# Side-chain replacements in an antibody Fv against an anti-sigma factor antagonist

The target is an anti-sigma factor antagonist from the Terrabacteria group.

Target sequence: MDAFSEGTFRKLVSIYIEQGPKHIILDLSQIDFVDSSGLGALVQLVKKAKQSDGTLQIVSNPRVTQTVKLVRLEKFLSLRPSVEDAIENIKNP

Starting Fv, with each chain numbered sequentially: VH: EVQLVQSGAEVKKPGASVKVSCKASGYTFTTYNMHWVRQAPGQGLEWIGYIMLMIDKPTYRRKFQGRVTMTADTSTSTVYMELSSLRSEDTAVYYCAREQLYTRSFAYWGQGTLVTVSS VL: DVQVTQSPSSLSASVGDRVTITCRSSQSLRDDDLGDFLSWYLHKPGKAPQLLIYEASNRASGVPDRFSGSGSGTDFTLTISSLQPEDFATYYCQQYLDDDFTFGQGTKVEIK

Modelled complex:
Amino acid sequence: MDAFSEGTFRKLVSIYIEQGPKHIILDLSQIDFVDSSGLGALVQLVKKAKQSDGTLQIVSNPRVTQTVKLVRLEKFLSLRPSVEDAIENIKNP
Amino acid sequence: EVQLVQSGAEVKKPGASVKVSCKASGYTFTTYNMHWVRQAPGQGLEWIGYIMLMIDKPTYRRKFQGRVTMTADTSTSTVYMELSSLRSEDTAVYYCAREQLYTRSFAYWGQGTLVTVSS
Amino acid sequence: DVQVTQSPSSLSASVGDRVTITCRSSQSLRDDDLGDFLSWYLHKPGKAPQLLIYEASNRASGVPDRFSGSGSGTDFTLTISSLQPEDFATYYCQQYLDDDFTFGQGTKVEIK
Repeated sequence: MDAFSEGTFRKLVSIYIEQGPKHIILDLSQIDFVDSSGLGALVQLVKKAKQSDGTLQIVSNPRVTQTVKLVRLEKFLSLRPSVEDAIENIKNP
Repeated sequence: EVQLVQSGAEVKKPGASVKVSCKASGYTFTTYNMHWVRQAPGQGLEWIGYIMLMIDKPTYRRKFQGRVTMTADTSTSTVYMELSSLRSEDTAVYYCAREQLYTRSFAYWGQGTLVTVSS
Repeated sequence: DVQVTQSPSSLSASVGDRVTITCRSSQSLRDDDLGDFLSWYLHKPGKAPQLLIYEASNRASGVPDRFSGSGSGTDFTLTISSLQPEDFATYYCQQYLDDDFTFGQGTKVEIK
């Protein structure tokens, strides 16, 4: 069972940078669940991206999406169905 | 161990404000949402609202919108609820309650703070 | 907004009795993936409320087996299989479907 926690997110981060703001794609599609440290890390990453006028795009799956909805972070986090959709959302918000 | 310790009883006149504190210990403060619930004499439990500490976002029941403010101080692990324009109907015991992650249930409660509003 | 109504408002029972309290919601509390968004609490004067049941049927940690929850959708039941002296209290259901955490009006259980 793959878990997302603070320690693991650093290995899953993809950075989509052209000139200007950083847009981070975090691919959680293969993650089974997100624990409390993982939720904290996601929030901090969103705040960090916003400080530089960038975004965090999270590629999710049904289980991770349900977890995020249970904790009511779905409007704060940008959950996407695929990397391709995340890139499209960065280009055409 | 998880503990929620509330400030002491308050006596207020109509039209005043009251600010009740809830100091948390035994867990990572910002991970969990904090709710406020009250019980007036002879009445049932009444939910007031909550604050999402991860993102510092309060949500208030419509009845209290405009009169209640919920804030937090992460340096002291303390949540505050301020209720303004007090009326005699606001006389109640006020509880803070921590929402469990993933279940939306309130397993941990403060001891309660009696607020009395009288002429 | 979601309304939850308990029945009865009060009851008297003897130690050892089976007690049943119902909670009805004005709209379904069922999510096909996440279950039913309903909890039960016990509240005694001078004490903080105590969580008994979450997600309609899951007993909270440390809650005796005599407490059980059942139902789905709009109709829910709390059952105490054999009432004990420490069980006289007021019981509340609570819905938490959205950002609205509404309590029922309460059911007072008195020991004869």

All structures and outcomes here are computed rather than measured, and real binding may differ.

## Heavy Q100->E

The binder with heavy Q100->E is predicted to match the starting design. Neither the glutamine nor the glutamate at this CDR-H3 position makes lasting contact with the target, which may be why the added negative charge matters little. The replacement is not kept.

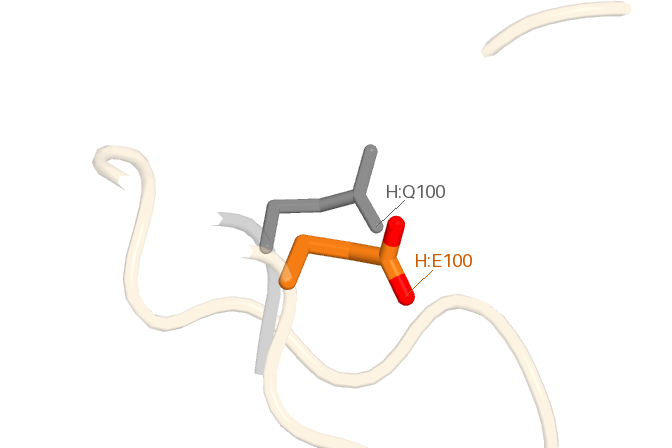
Heavy Q100->E, with the old side chain in gray and the new one in orange; target residues, blue in close-ups, are too distant to appear here. Throughout, dashed lines are the polar contacts of just the one model drawn; the description keeps to bonds found in a majority of the models.

## Light D99->R

With light D99->R, predicted affinity for the target worsens sharply. The CDR-L3 aspartate forms a salt bridge with target R72, whereas the variant cannot be placed reliably on the target. Reversing the charge probably turns attraction into repulsion, and the aspartate stays.

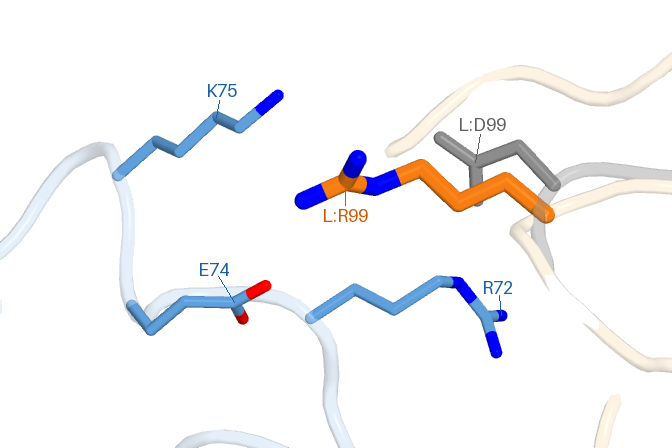
Light D99->R, overlaid on the earlier design's pose, with target R72, E74 and K75.

## Heavy I55->E

Introduced into the starting design, heavy I55->E produces a large loss in predicted binding. The CDR-H2 isoleucine rests against target V43, L73 and F76, and no dependable bound arrangement emerges with glutamate. This hydrophobic patch likely offers a carboxylate nothing in return for the water it must shed. Isoleucine is retained.

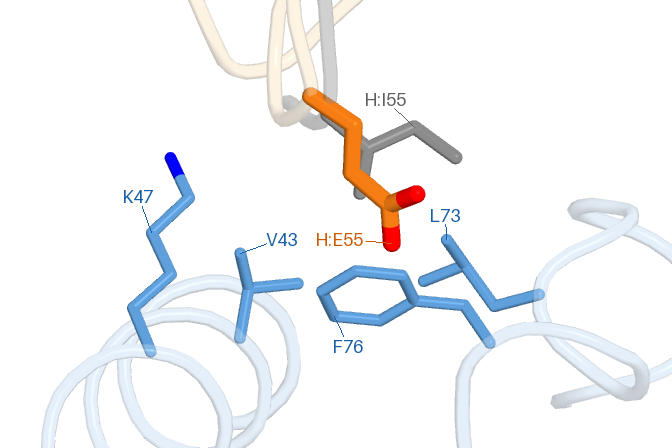
Heavy I55->E, overlaid on the earlier design's pose, with target V43, K47, L73 and F76.

## Heavy L101->T

In terms of modelled binding, heavy L101->T is a large step backward and is not adopted. The CDR-H3 leucine lies against target S36, L39 and V71, but the variant's position on the target is uncertain. Threonine is shorter and more polar, and probably cannot cover this largely nonpolar helical surface.

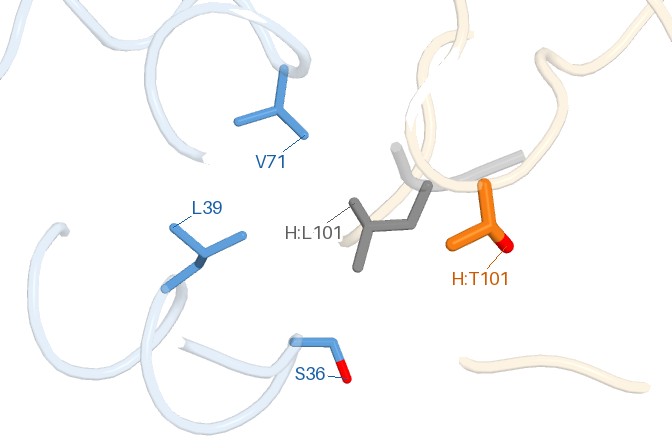
Heavy L101->T with target S36, L39 and V71.

## Heavy E99->W

With heavy E99->W, the binder is expected to grip the target far less well. This CDR-H3 glutamate supplies a second salt bridge to target R72, alongside light D99. Tryptophan removes the charge and adds a bulky ring, either of which could explain why the variant has no well-defined binding mode. Glutamate stays.

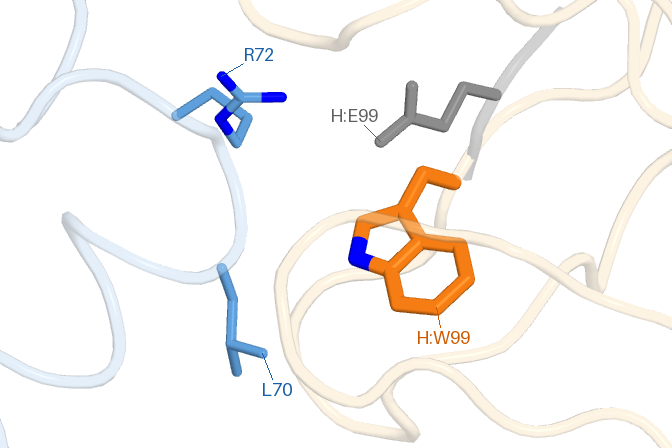
Heavy E99->W with target L70 and R72.

## Heavy L101->S

Heavy L101->S is predicted to reduce binding greatly. Where leucine meets target S36, L39 and V71, serine offers even less nonpolar surface than threonine, and the complex is again poorly defined. Both results suggest a need for a sizeable hydrophobic side chain, and leucine remains.

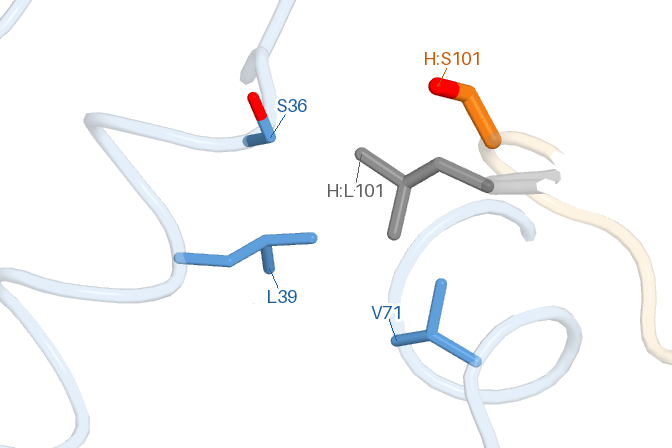
Heavy L101->S with target S36, L39 and V71.

## Heavy N33->D

The binder with heavy N33->D falls far below the starting design in predicted binding and is set aside. The CDR-H1 asparagine only grazes target R72, yet the aspartate variant has no reliable placement. Another acid near that arginine might seem attractive, and the contacts do not explain the loss. One possibility is that it overloads a region already holding heavy E99 and light D99 with negative charge.

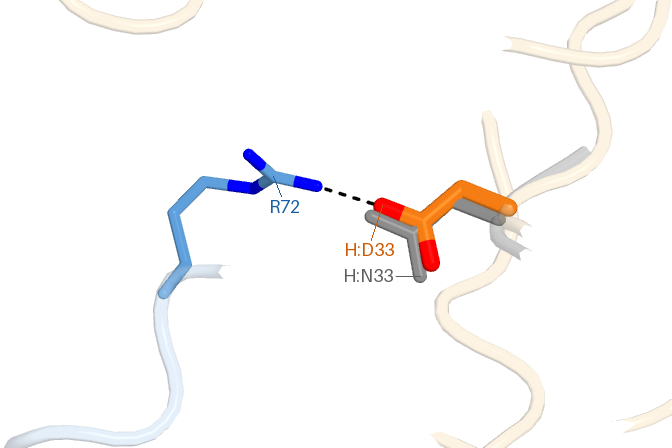
Heavy N33->D with target R72.

## Heavy S105->A

Introduced into the starting design, heavy S105->A produces a gain in predicted binding. Neither residue at this CDR-H3 position touches the target consistently, so direct contacts do not account for it. Removing the hydroxyl may favor a loop shape that presents neighboring heavy L101, Y102 and R104 well. The variant becomes the best design so far.

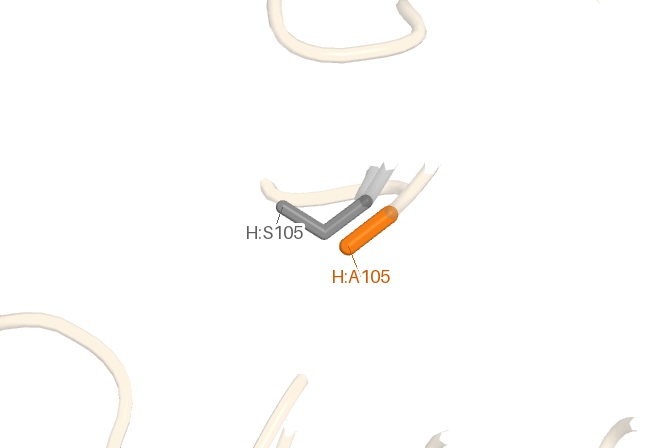
Heavy S105->A, with no target residue near enough to show.

## Heavy R104->G

In computed binding, heavy R104->G is a major step back from the best design so far. The CDR-H3 arginine hydrogen-bonds to the backbone of target K69 and L70, and lies against target R72 despite their shared positive charge. The glycine variant has no trustworthy bound structure. Losing the side chain likely removes these anchors and may also loosen the loop. Arginine is kept.

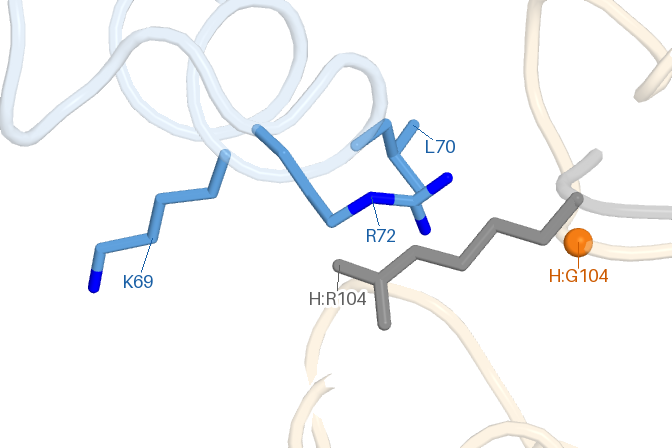
Heavy R104->G, overlaid on the earlier design's pose, with target K69, L70 and R72.

## Light D36->E

With light D36->E, the binder is expected to hold the target about as well as before. The replacement keeps the charge and adds one methylene group at a CDR-L1 position where neither acid engages the target steadily. It is not carried forward.

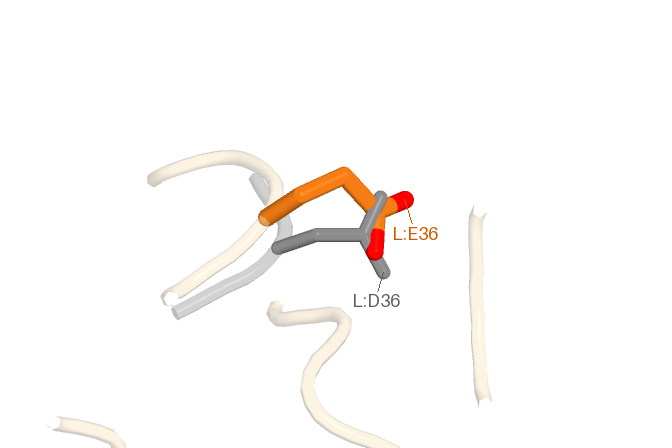
Light D36->E, with no target residue near enough to show.

## Light D33->G

Light D33->G has essentially no effect on predicted binding. The CDR-L1 aspartate is linked to target Q66 by a hydrogen bond involving backbone, while glycine only brushes that residue. The bond therefore appears to contribute little, and the best design so far is unchanged.

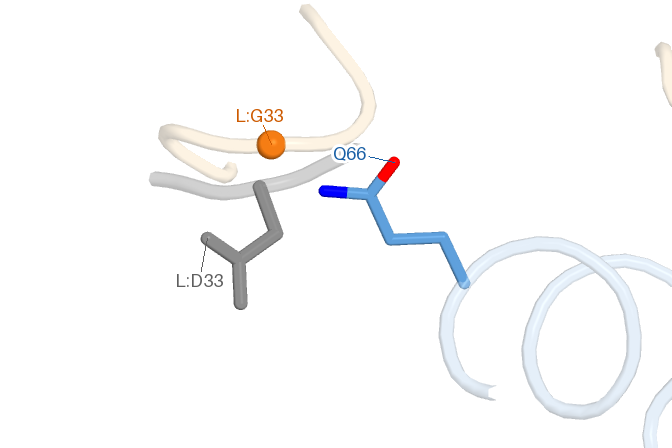
Light D33->G with target Q66.

## Heavy R104->Q

Heavy R104->Q is predicted to reduce binding, though less severely than glycine does. Glutamine can donate hydrogen bonds, but it is shorter than arginine and uncharged, so it may reach the backbone of target K69 and L70 poorly and cover less of target R72. The variant's placement is too uncertain to confirm this. Arginine again stays.

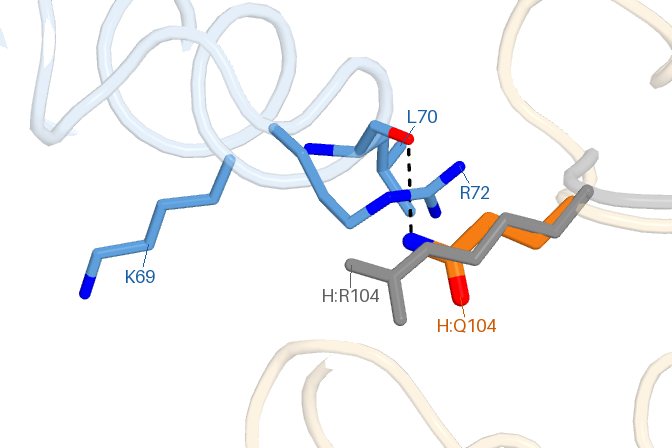
Heavy R104->Q with target K69, L70 and R72.

## Heavy M52->D

The binder with heavy M52->D is predicted to underperform the best design so far by a wide margin. In that design, the CDR-H2 methionine sits against target R72 and L73; with aspartate, no convincing complex forms in the model. Nonpolar packing seems more useful here than another possible charge partner for target R72. The replacement is dropped.

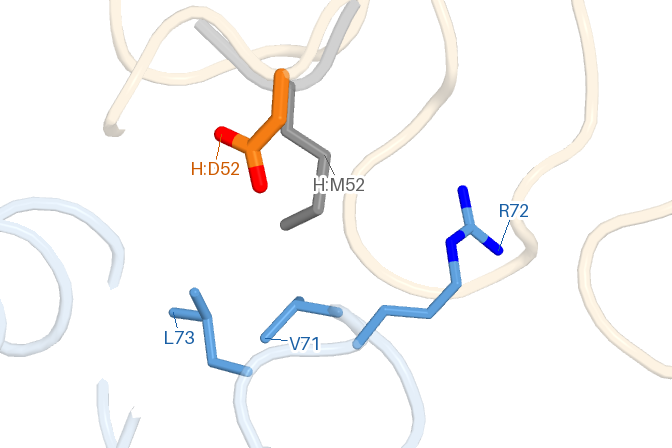
Heavy M52->D, overlaid on the earlier design's pose, with target V71, R72 and L73.

## Heavy I55->P

With heavy I55->P, computed affinity worsens greatly. Isoleucine's fit against target V43, L73 and F76 gives way to an ill-defined complex. Proline is nonpolar, but it has less reach and constrains the CDR-H2 backbone. Like glutamate, it probably fails to fill the hydrophobic patch, so isoleucine remains.

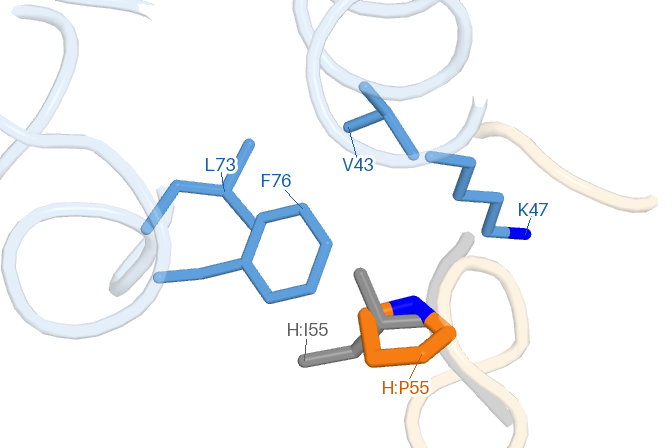
Heavy I55->P, overlaid on the earlier design's pose, with target V43, K47, L73 and F76.

## Heavy N33->R

Introduced into the best design so far, heavy N33->R produces a large loss in predicted binding and is not kept. Asparagine makes only marginal contact with target R72, and the variant cannot be positioned with confidence. Arginine could crowd or repel that residue. Since both charges fare badly here, the position may need a small, neutral side chain.

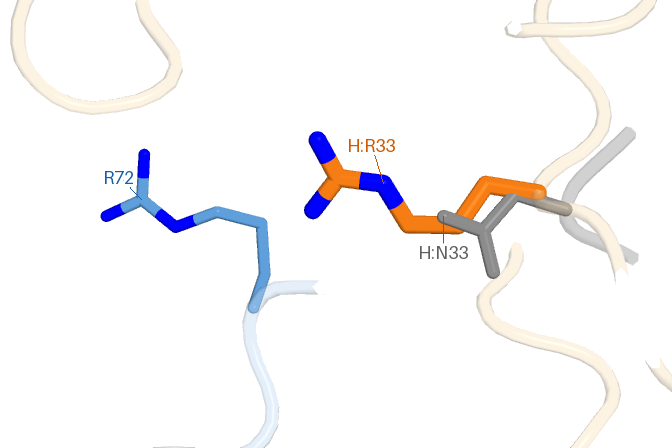
Heavy N33->R with target R72.

## Light L97->H

In terms of predicted binding, light L97->H is a large improvement over the best design so far. Neither leucine nor histidine at this CDR-L3 position has a persistent target contact, but packing shifts elsewhere. Heavy Y102 and R104 gain contact with target L70, and light L34 with target K69. Packing is lost between heavy Y50 and target R72, heavy M52 and target L73, and heavy L101 and target L39.

Histidine may act indirectly, adjusting the loops toward the target helix that carries K69 and L70, although the contacts alone do not establish the cause. The replacement is carried forward together with heavy S105->A.

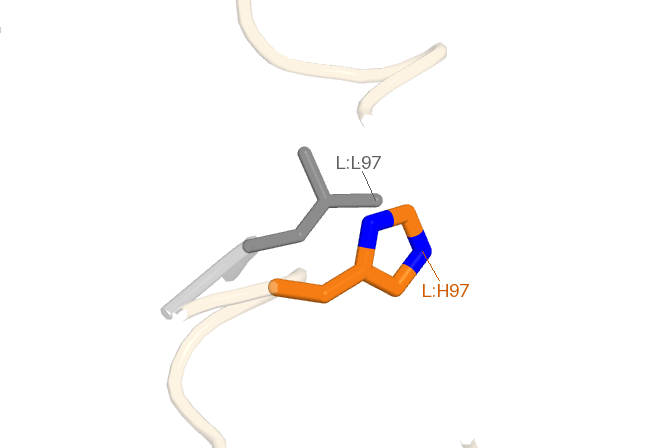
Light L97->H, with no target residue near enough to show.

## Light D36->E alongside light H97

With light D36->E in this new background, the modelled grip on the target is about the same. As before, neither aspartate nor glutamate keeps in contact with the target, which fits a position that tolerates either length. The replacement is not retained.

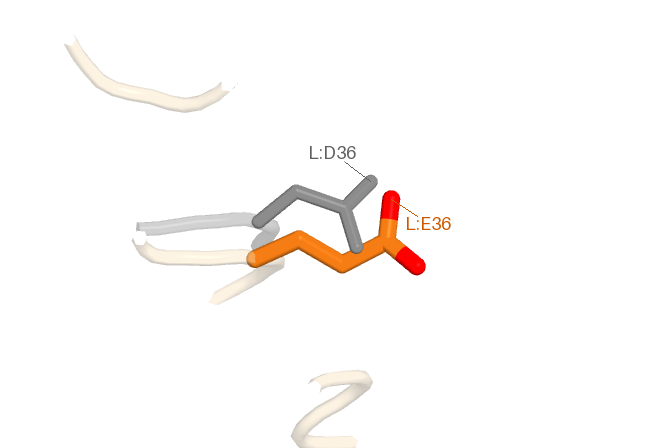
Light D36->E, with no target residue close enough to appear.

## The resulting design: heavy S105->A/light L97->H

The best design overall carries heavy S105->A/light L97->H. It is predicted to bind far better than the starting Fv, and its interface is modelled with moderate confidence.

Final sequence: VH: EVQLVQSGAEVKKPGASVKVSCKASGYTFTTYNMHWVRQAPGQGLEWIGYIMLMIDKPTYRRKFQGRVTMTADTSTSTVYMELSSLRSEDTAVYYCAREQLYTRAFAYWGQGTLVTVSS VL: DVQVTQSPSSLSASVGDRVTITCRSSQSLRDDDLGDFLSWYLHKPGKAPQLLIYEASNRASGVPDRFSGSGSGTDFTLTISSLQPEDFATYYCQQYHDDDFTFGQGTKVEIK

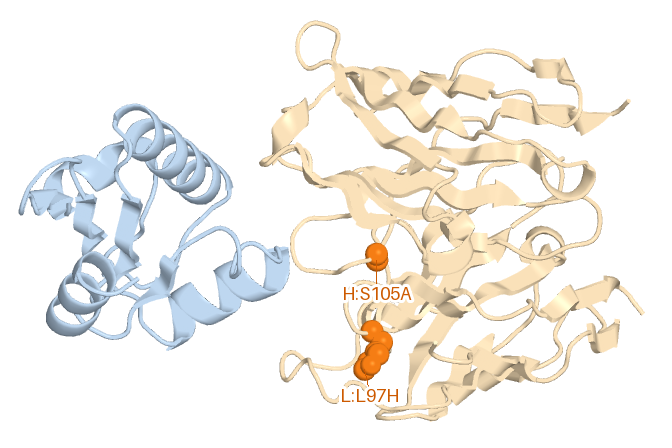
The whole final complex, with the target in pale blue, the binder in pale orange and the side chains of heavy S105->A/light L97->H as orange spheres.

## What the target wants from a binder

The predictions favor two acidic partners for target R72, heavy E99 and light D99. In the final model, that arginine also shares a hydrogen bond with heavy Y50 and is flanked by heavy M52 and light Y96. Nearby, hydrophobic side chains with enough reach are favored: heavy I55 against target V43, L73 and F76, and heavy L101 against target S36 and V71. A long hydrogen-bond donor, heavy R104, suits the backbone of target K69 and L70. Heavy M54 and Y102 and light L34 and F37 add further packing, though no variant tests them.

The predictions argue against reversing the charge of light D99, exchanging heavy E99 for a bulky aromatic, placing either charge at heavy N33, or putting an acid at heavy M52 or I55. They also disfavor proline at heavy I55, small polar residues at heavy L101, and shortening heavy R104. They favor keeping these residues and using alanine at heavy 105 and histidine at light 97, two loop positions that appear to help without steadily touching the target.